Mutations in a minibinder against an Aha1-like domain protein

The binder covers a surface built from loops, strands and a helix of its target, the Activator of Hsp90 ATPase homologue 1/2-like C-terminal domain-containing protein. Aromatic and methionine side chains make part of this surface hydrophobic, while a loop lysine and the serine and asparagines of the helix offer polar partners. All structures and changes in binding described here are computational predictions that have not been checked by experiment.

Target sequence: MDLRFDFYIGATPEQVWHALTSDEGVKSTFFGCTIRSTFQVGDEMAYVGPGKAGDDTVHVYGKILQFEPHHIFSFTEHPGPAYYENHAELQSRVTITLEPVGGCTKLTLIQDQWTENHPSHASASNNWPMMLSSIKTYAETGKTLDFGF

Starting binder sequence: KTIDELLQELKDLADEVEEDGKFSPYEIFMLFQNKLSELEANYPDMTEEQKARLERYIRRIQEYAKRQRQ

Folding the sequences together gives this model.
Amino acid sequence: MDLRFDFYIGATPEQVWHALTSDEGVKSTFFGCTIRSTFQVGDEMAYVGPGKAGDDTVHVYGKILQFEPHHIFSFTEHPGPAYYENHAELQSRVTITLEPVGGCTKLTLIQDQWTENHPSHASASNNWPMMLSSIKTYAETGKTLDFGF
Amino acid sequence: KTIDELLQELKDLADEVEEDGKFSPYEIFMLFQNKLSELEANYPDMTEEQKARLERYIRRIQEYAKRQRQ
């Protein structure tokens, strides 16, 4: 089943984009990771950061599907190799769109094209509201949320 | 899986995280959130004793994460 989340953020599309893609924004909202990619359509991307096995652990990887600054960021997503033996077969698509609405930005995240029986599907529906709330707080204030993890 | 089996898995994960001491914040978030999501689906059927165990294991995770920030 496709997942969809809509958030309204009291910041410009440029500020939200910075939270989503820059080293500073991603480190603050994605547990110290950064995105390793050229951001060219068809190229690889990975969220890389601290892990049990080392500081350059690949936590999420995939390919760039769309990258239109301040508007659309879309990629295929696999869990990193350390999480599942069959990680390459476990896939979904993430599409994030930004639209100015009045004095704020509407962020829509759709996660679809799930591999059948994907083990991360149930947790994604709970995790995205937490992660997107952190992105919203960062874009609005420069700070992140502390969920105690 | 039963609620008690899921709770035992969460306890075992908390025990492993505490013993190892090298888990990163992302790893803790994802591994525990996966288990919490399974338990959340069963929450209406939990007894008060089972809810108390769940809360205790969540606190252990939070205490571990707090120590790592220090």

The 70-residue binder meets the target mainly through its second helix, with further contacts from the end of helix 1, the loop that follows it, and helix 3. Each variant is made from, and compared with, the baseline, meaning the best design up to that point.

1. E27->D and S37->T both alter helix 2. Binder E27 lies against target G51, K52, H59 and Y83 and hydrogen-bonds to the K52 backbone, while binder S37 touches target S123 and bonds to N126. The variant is predicted to bind worse. D27 has only a hydrogen bond to target Y83, T37 keeps the N126 bond, and binder D20 loses its salt bridge to K52. Aspartate may be too short to reach as glutamate does, though the mutations are not separated here.

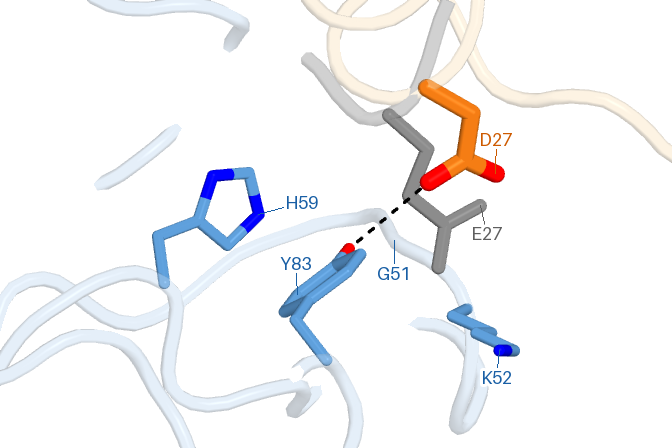
E27->D beside target G51, K52, H59 and Y83, with the old side chain gray, the new one orange and target residues blue. Each close-up shows one of several predicted models, with close polar atoms joined by dashes; the description keeps to bonds found in a majority of the models.

2. V17->I changes a helix 1 residue with no lasting target contact, and E40->R replaces a helix 2 glutamate that hydrogen-bonds to target N126. Predicted affinity is about the same, and the baseline stays. I17 still makes no stable contact and R40 only grazes N126, suggesting that the E40 bond contributes little.

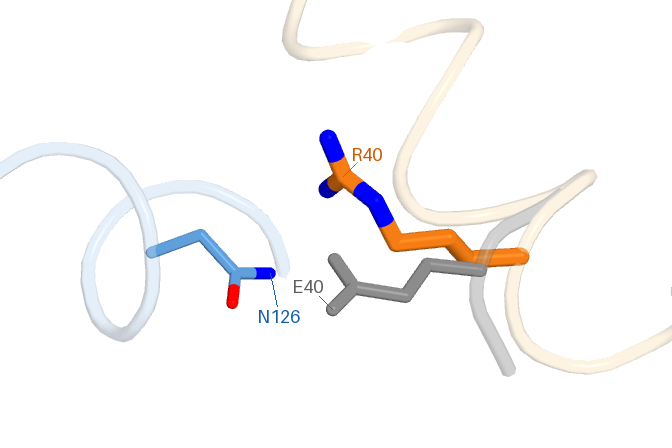
E40->R beside target N126.

3. F29->H and R69->H put histidines in helices 2 and 3. Binder F29 sits among target F31, N127, M130 and M131, and binder R69 forms a salt bridge with target D146. Predicted affinity falls. H29 still touches F31 and M130 and bonds to N127, but the M131 contact, the salt bridge and binder Q33's bond to N127 disappear. A smaller, polar ring probably suits this hydrophobic patch less well, although the lost charge pair may also matter.

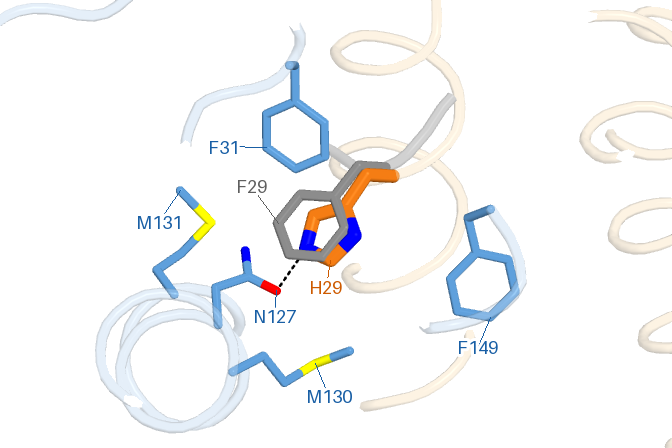
F29->H among target F31, N127, M130, M131 and F149.

4. E27->R reverses the charge facing target G51, K52, H59 and Y83, and E40->D shortens the side chain bonded to target N126. By the model, this variant is far less likely to bind. It cannot be placed reliably on the target, so its contacts are unknown. One plausible cause is that a long, positive arginine fits poorly beside target K52.

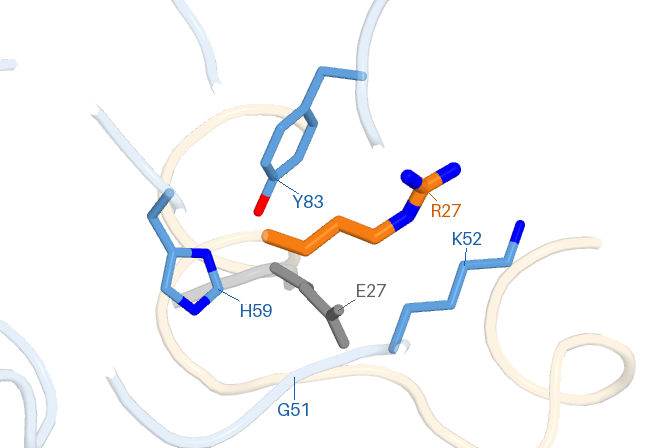
E27->R with target G51, K52, H59 and Y83.

5. F23->L and S24->T alter the loop before helix 2. Binder F23 rests on target K52, while binder S24 touches target P50 and G51 and bonds to the P50 backbone. The pair is predicted to be very harmful. No dependable bound arrangement emerges to explain this. Losing the flat ring, or adding a branched side chain close to the target backbone, could disturb the fit between the two loops.

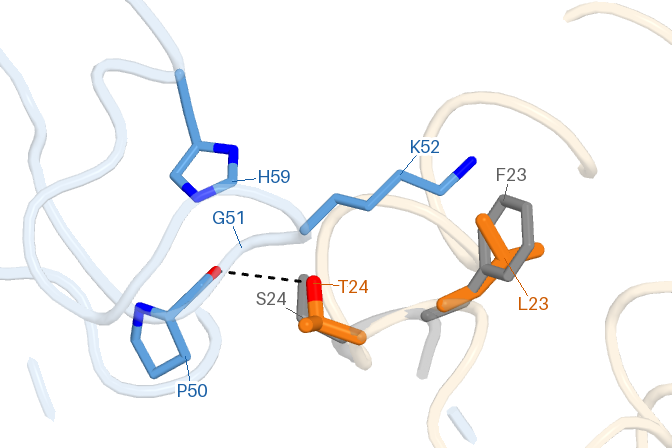
S24->T and F23->L with target P50, G51, K52 and H59.

6. N34->D and E40->Y replace helix 2 residues that hydrogen-bond to target S123 and N126, respectively. The model predicts worse binding. D34 hardly reaches S123, Y40 finds no steady partner, and binder S24 loses contact with target G51. Because the E40 bond seemed dispensable in variant 2, the new charge at position 34 is a reasonable suspect, but a cost from tyrosine is not excluded.

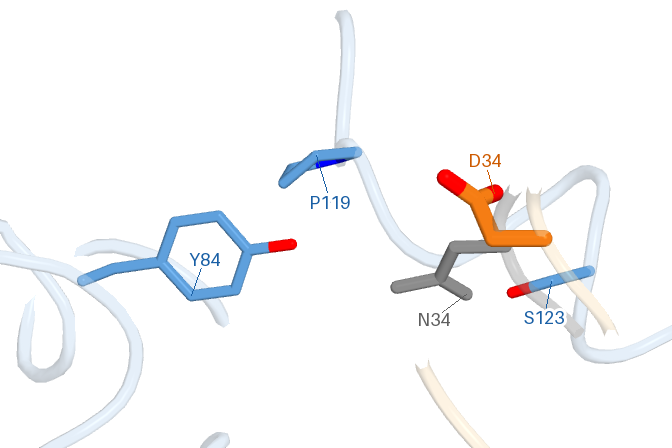
N34->D near target Y84, P119 and S123.

7. D20->E and F23->R change two neighbours of target K52. Binder D20, in helix 1, touches the lysine and forms a salt bridge with it, and the F23 ring lies against it. Predicted affinity drops. E20 preserves the salt bridge, but R23 brings a positive charge close to K52, probably exchanging favorable packing for repulsion.

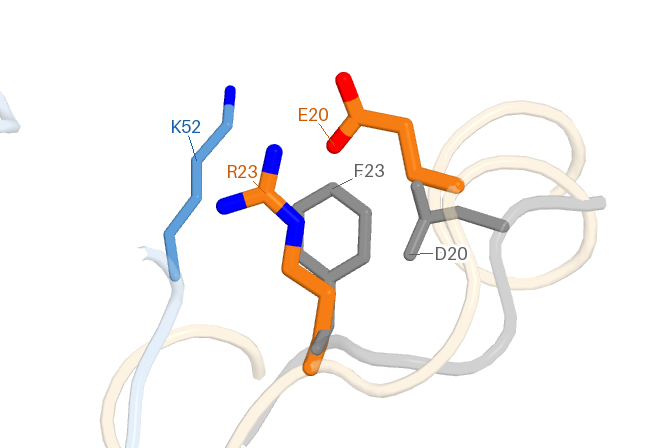
D20->E and F23->R around target K52.

8. M30->I and S37->T introduce beta-branched side chains into helix 2. Binder M30 only brushes target N127, and binder S37 contacts target S123 and N126. The variant is predicted to bind better and becomes the baseline, so both mutations are carried forward. I30 packs against target Y83, while T37 adds contact with target A122 and keeps its S123 contact and N126 hydrogen bond. Closer packing is the likely benefit, though neither mutation can be credited alone.

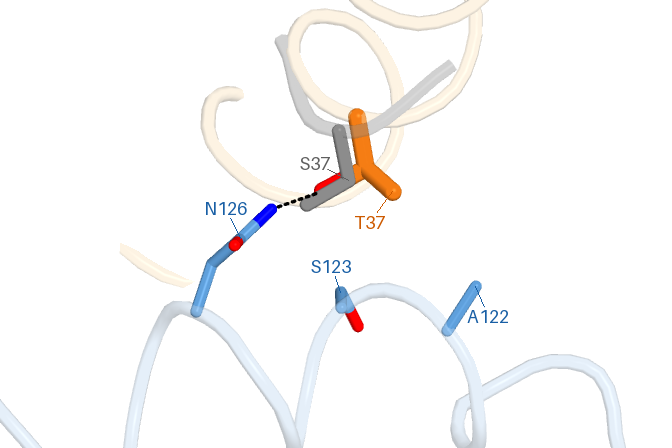
S37->T beside target A122, S123 and N126.

9. Q33->Y and A65->V enlarge residues in helices 2 and 3. Binder Q33 touches and hydrogen-bonds to target N127, and binder A65 rests on target F149. Predicted affinity falls sharply. Y33 spreads over target N126, N127 and M130 without that bond, and V65 stays on F149. Binder K22, S24 and R69 lose packing against target K52, G51 and F149, respectively. The extra bulk may shift the binder, compounding the loss of a polar interaction.

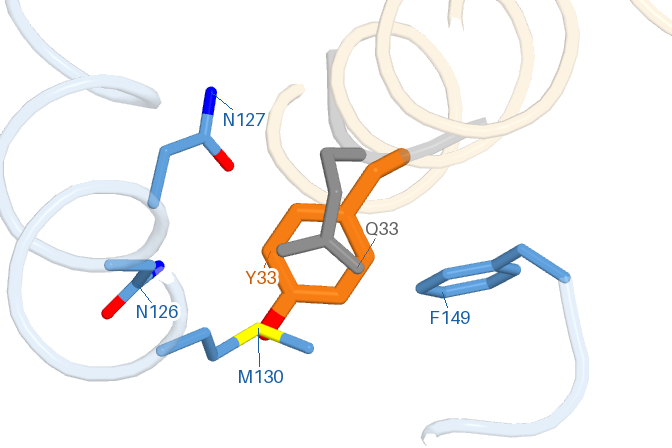
Q33->Y with target N126, N127, M130 and F149.

10. F23->Y adds a hydroxyl to the ring lying on target K52, and S24->G removes the serine side chain beside target P50 and G51, where the binder bonds to the P50 backbone. The model finds the pair helpful, and both mutations join the baseline. Y23 now hydrogen-bonds to K52 as well as packing on it, while G24 makes little contact. Binder K22 gains a backbone-to-backbone bond with K52 and binder Y26 reaches target V60, although D20 and K22 no longer pack on the lysine. Glycine may let the loop settle into a better hydrogen-bonding position.

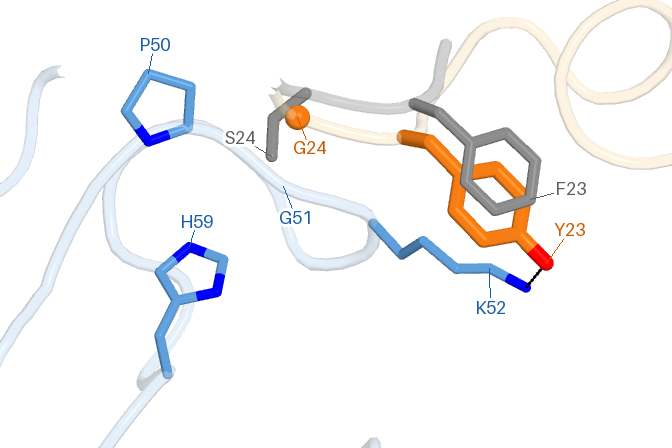
S24->G and F23->Y with target P50, G51, K52 and H59.

11. I28->L and N34->D affect helix 2, where binder I28 skims target F149 and binder N34 bonds to target S123. The result is less likely to bind, by the model. L28 remains marginal and D34 keeps the S123 bond, but binder T37 loses its bond to target N126. Together with variant 6, this suggests that a negative charge is unwelcome at position 34, though neither variant isolates it.

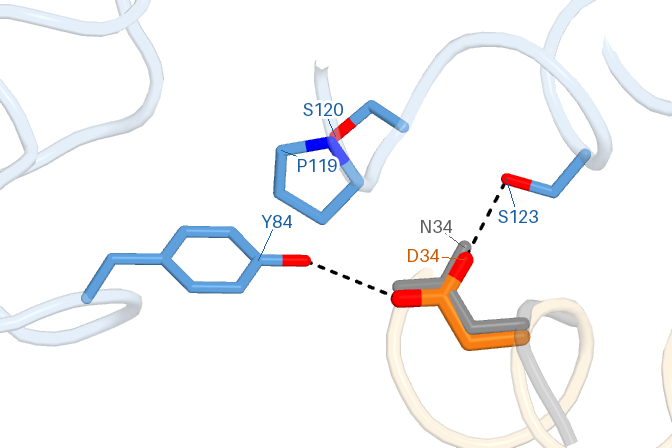
N34->D near target Y84, P119, S120 and S123.

12. D20->E lengthens the acid paired with target K52, and Q62->L replaces a helix 3 residue that touches target G148. Binding is predicted to be worse. L62 moves onto target F149 and binder R69 gains contacts with G148, but E20 has no stable partner and binder T37 loses its bond to target N126. The lost polar interactions appear to outweigh the additions.

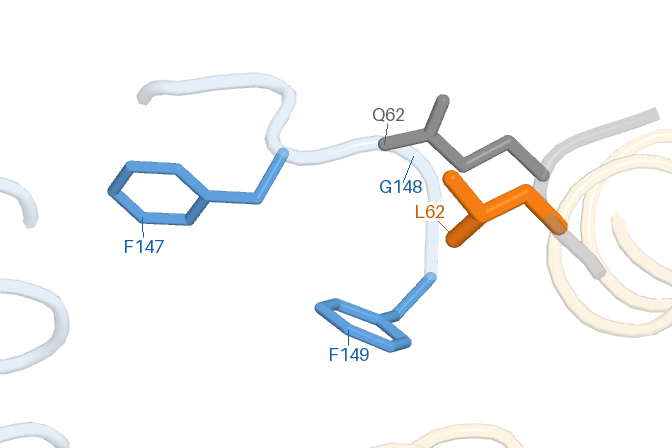
Q62->L beside target F147, G148 and F149.

13. D20->E is next combined with Q33->M. In the baseline, binder D20 pairs with target K52 and binder Q33 bonds to target N127. The combination is predicted to be harmful. E20 again misses the lysine, M33 touches target N127 and M130 without a hydrogen bond, and binder F29 loses contact with target F149. As in variant 9, added packing may be a poor substitute for the glutamine's bond, although the missing salt bridge could also account for the result.

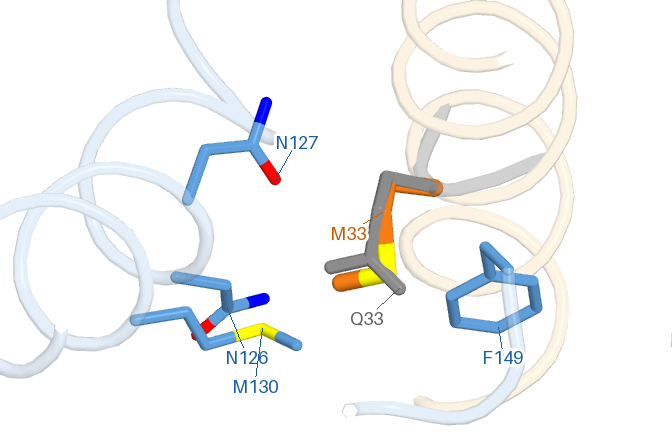
Q33->M with target N126, N127, M130 and F149.

14. Y23->F removes the hydroxyl from the tyrosine bonded to target K52, and K51->Y changes a helix 3 residue with no persistent target contact. Predicted affinity is essentially unchanged, and the baseline is kept. F23 still lies on K52, and binder Y51 makes no steady contact. The ring therefore seems more important than its hydroxyl, which indirectly points to G24 as the more useful change in variant 10.

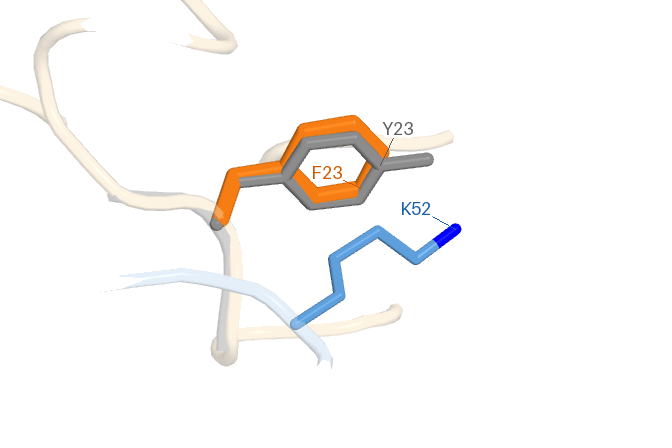
Y23->F beside target K52.

15. E27->D and I28->V shorten adjacent helix 2 residues. Binder E27 spans target G51, K52, H59 and Y83, whereas I28 only just reaches target F149. Predicted affinity declines. D27 bonds to the K52 backbone and Y83 but gives up the glutamate's packing, and V28 remains peripheral. Binder K22 loses its backbone bond to K52, and binder Y26 leaves target V60. As in variant 1, the acid's length seems to matter.

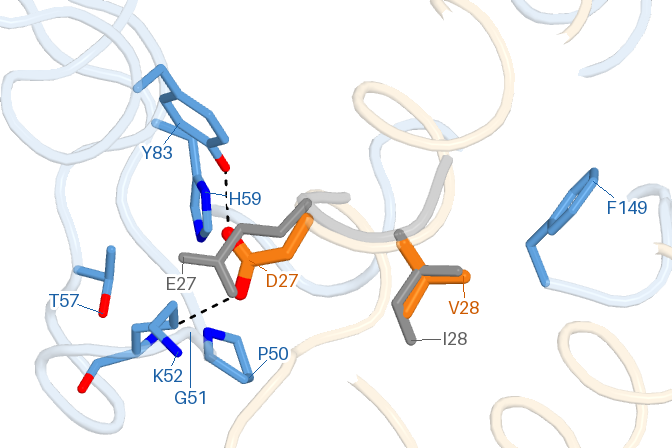
E27->D and I28->V with target G51, K52, H59, Y83 and F149.

16. L31->R and A65->Q place long polar side chains in helices 2 and 3. Binder L31 grazes target Y83, and binder A65 sits on target F149. The mutations are predicted to be harmless but bring no clear gain, and are not retained. R31 bonds to the backbone of target A82, and Q65 bonds to that of F149 while still packing there. Binder E27 gains a salt bridge to target K52 but loses its backbone bond to it and its packing on G51 and K52, so gains and losses may cancel.

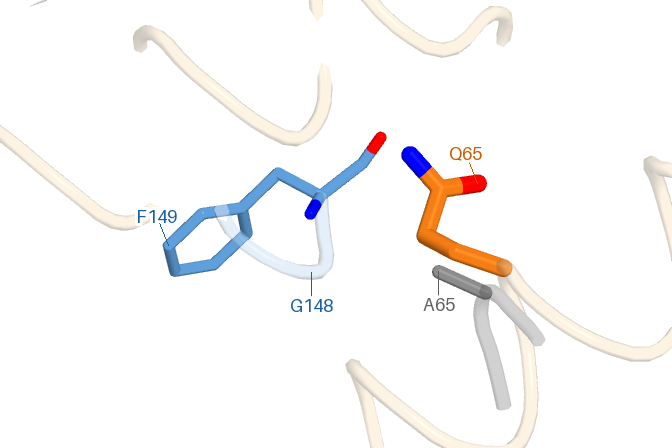
A65->Q beside target G148 and F149.

17. Y23->F and N34->Q change residues that hydrogen-bond to target K52 and S123, respectively. By the model, the variant is about as likely to bind as the baseline, which stands. F23 keeps its packing on K52, and the longer Q34 bonds to target Y84 and S120 instead of S123. A neutral amide at this position can apparently use alternative partners.

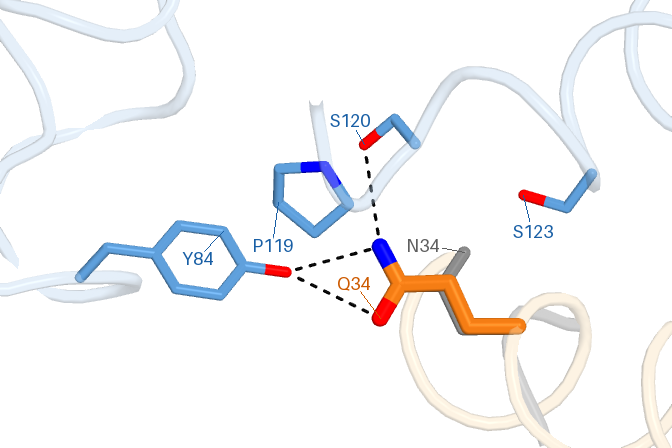
N34->Q near target Y84, P119, S120 and S123.

The best design overall is variant 10, which carries F23->Y, S24->G, M30->I and S37->T. It is predicted to bind far better than the starting design, and its interface is modelled with confidence.

Final binder sequence: KTIDELLQELKDLADEVEEDGKYGPYEIFILFQNKLTELEANYPDMTEEQKARLERYIRRIQEYAKRQRQ

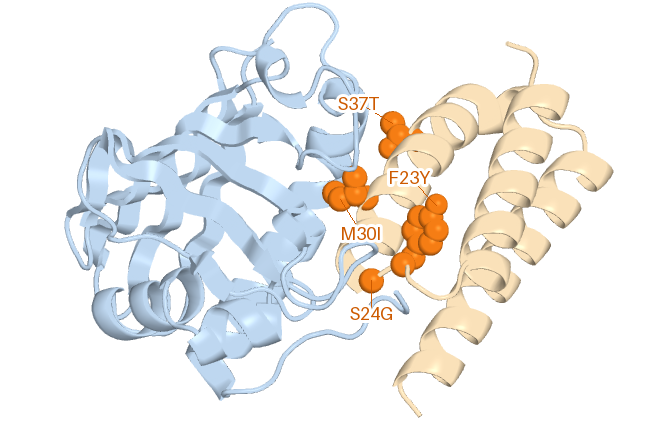
The final complex, with the target pale blue, the binder pale orange and the side chains that differ from the start shown as orange spheres.

The predictions favor a binder whose second helix combines hydrophobic packing with neutral hydrogen bonds. Binder P25, Y26 and F29 cover the patch around target F31, with F29 extending to M130 and M131, and binder I30 rests on target Y83. Along the target helix, the preferred set is glutamine at binder position 33 for N127, asparagine or glutamine at 34, and threonine at 37 for A122, S123 and N126. Binder F32 and A65 meet target F149, and glutamine also appears tolerated at 65. The roles of P25, Y26 and F32 rest on modelled contacts alone.

Around target K52, the predictions favor aspartate at binder position 20, an aromatic ring at 23, glycine at 24 and glutamate at 27, with the two acids apparently not interchangeable. They argue against arginine at 23 or 27, aspartate at 27 or 34, histidine at 29, and tyrosine or methionine at 33, as well as leucine at 23 combined with threonine at 24. Because every variant carries paired mutations, these single-position preferences remain inferences.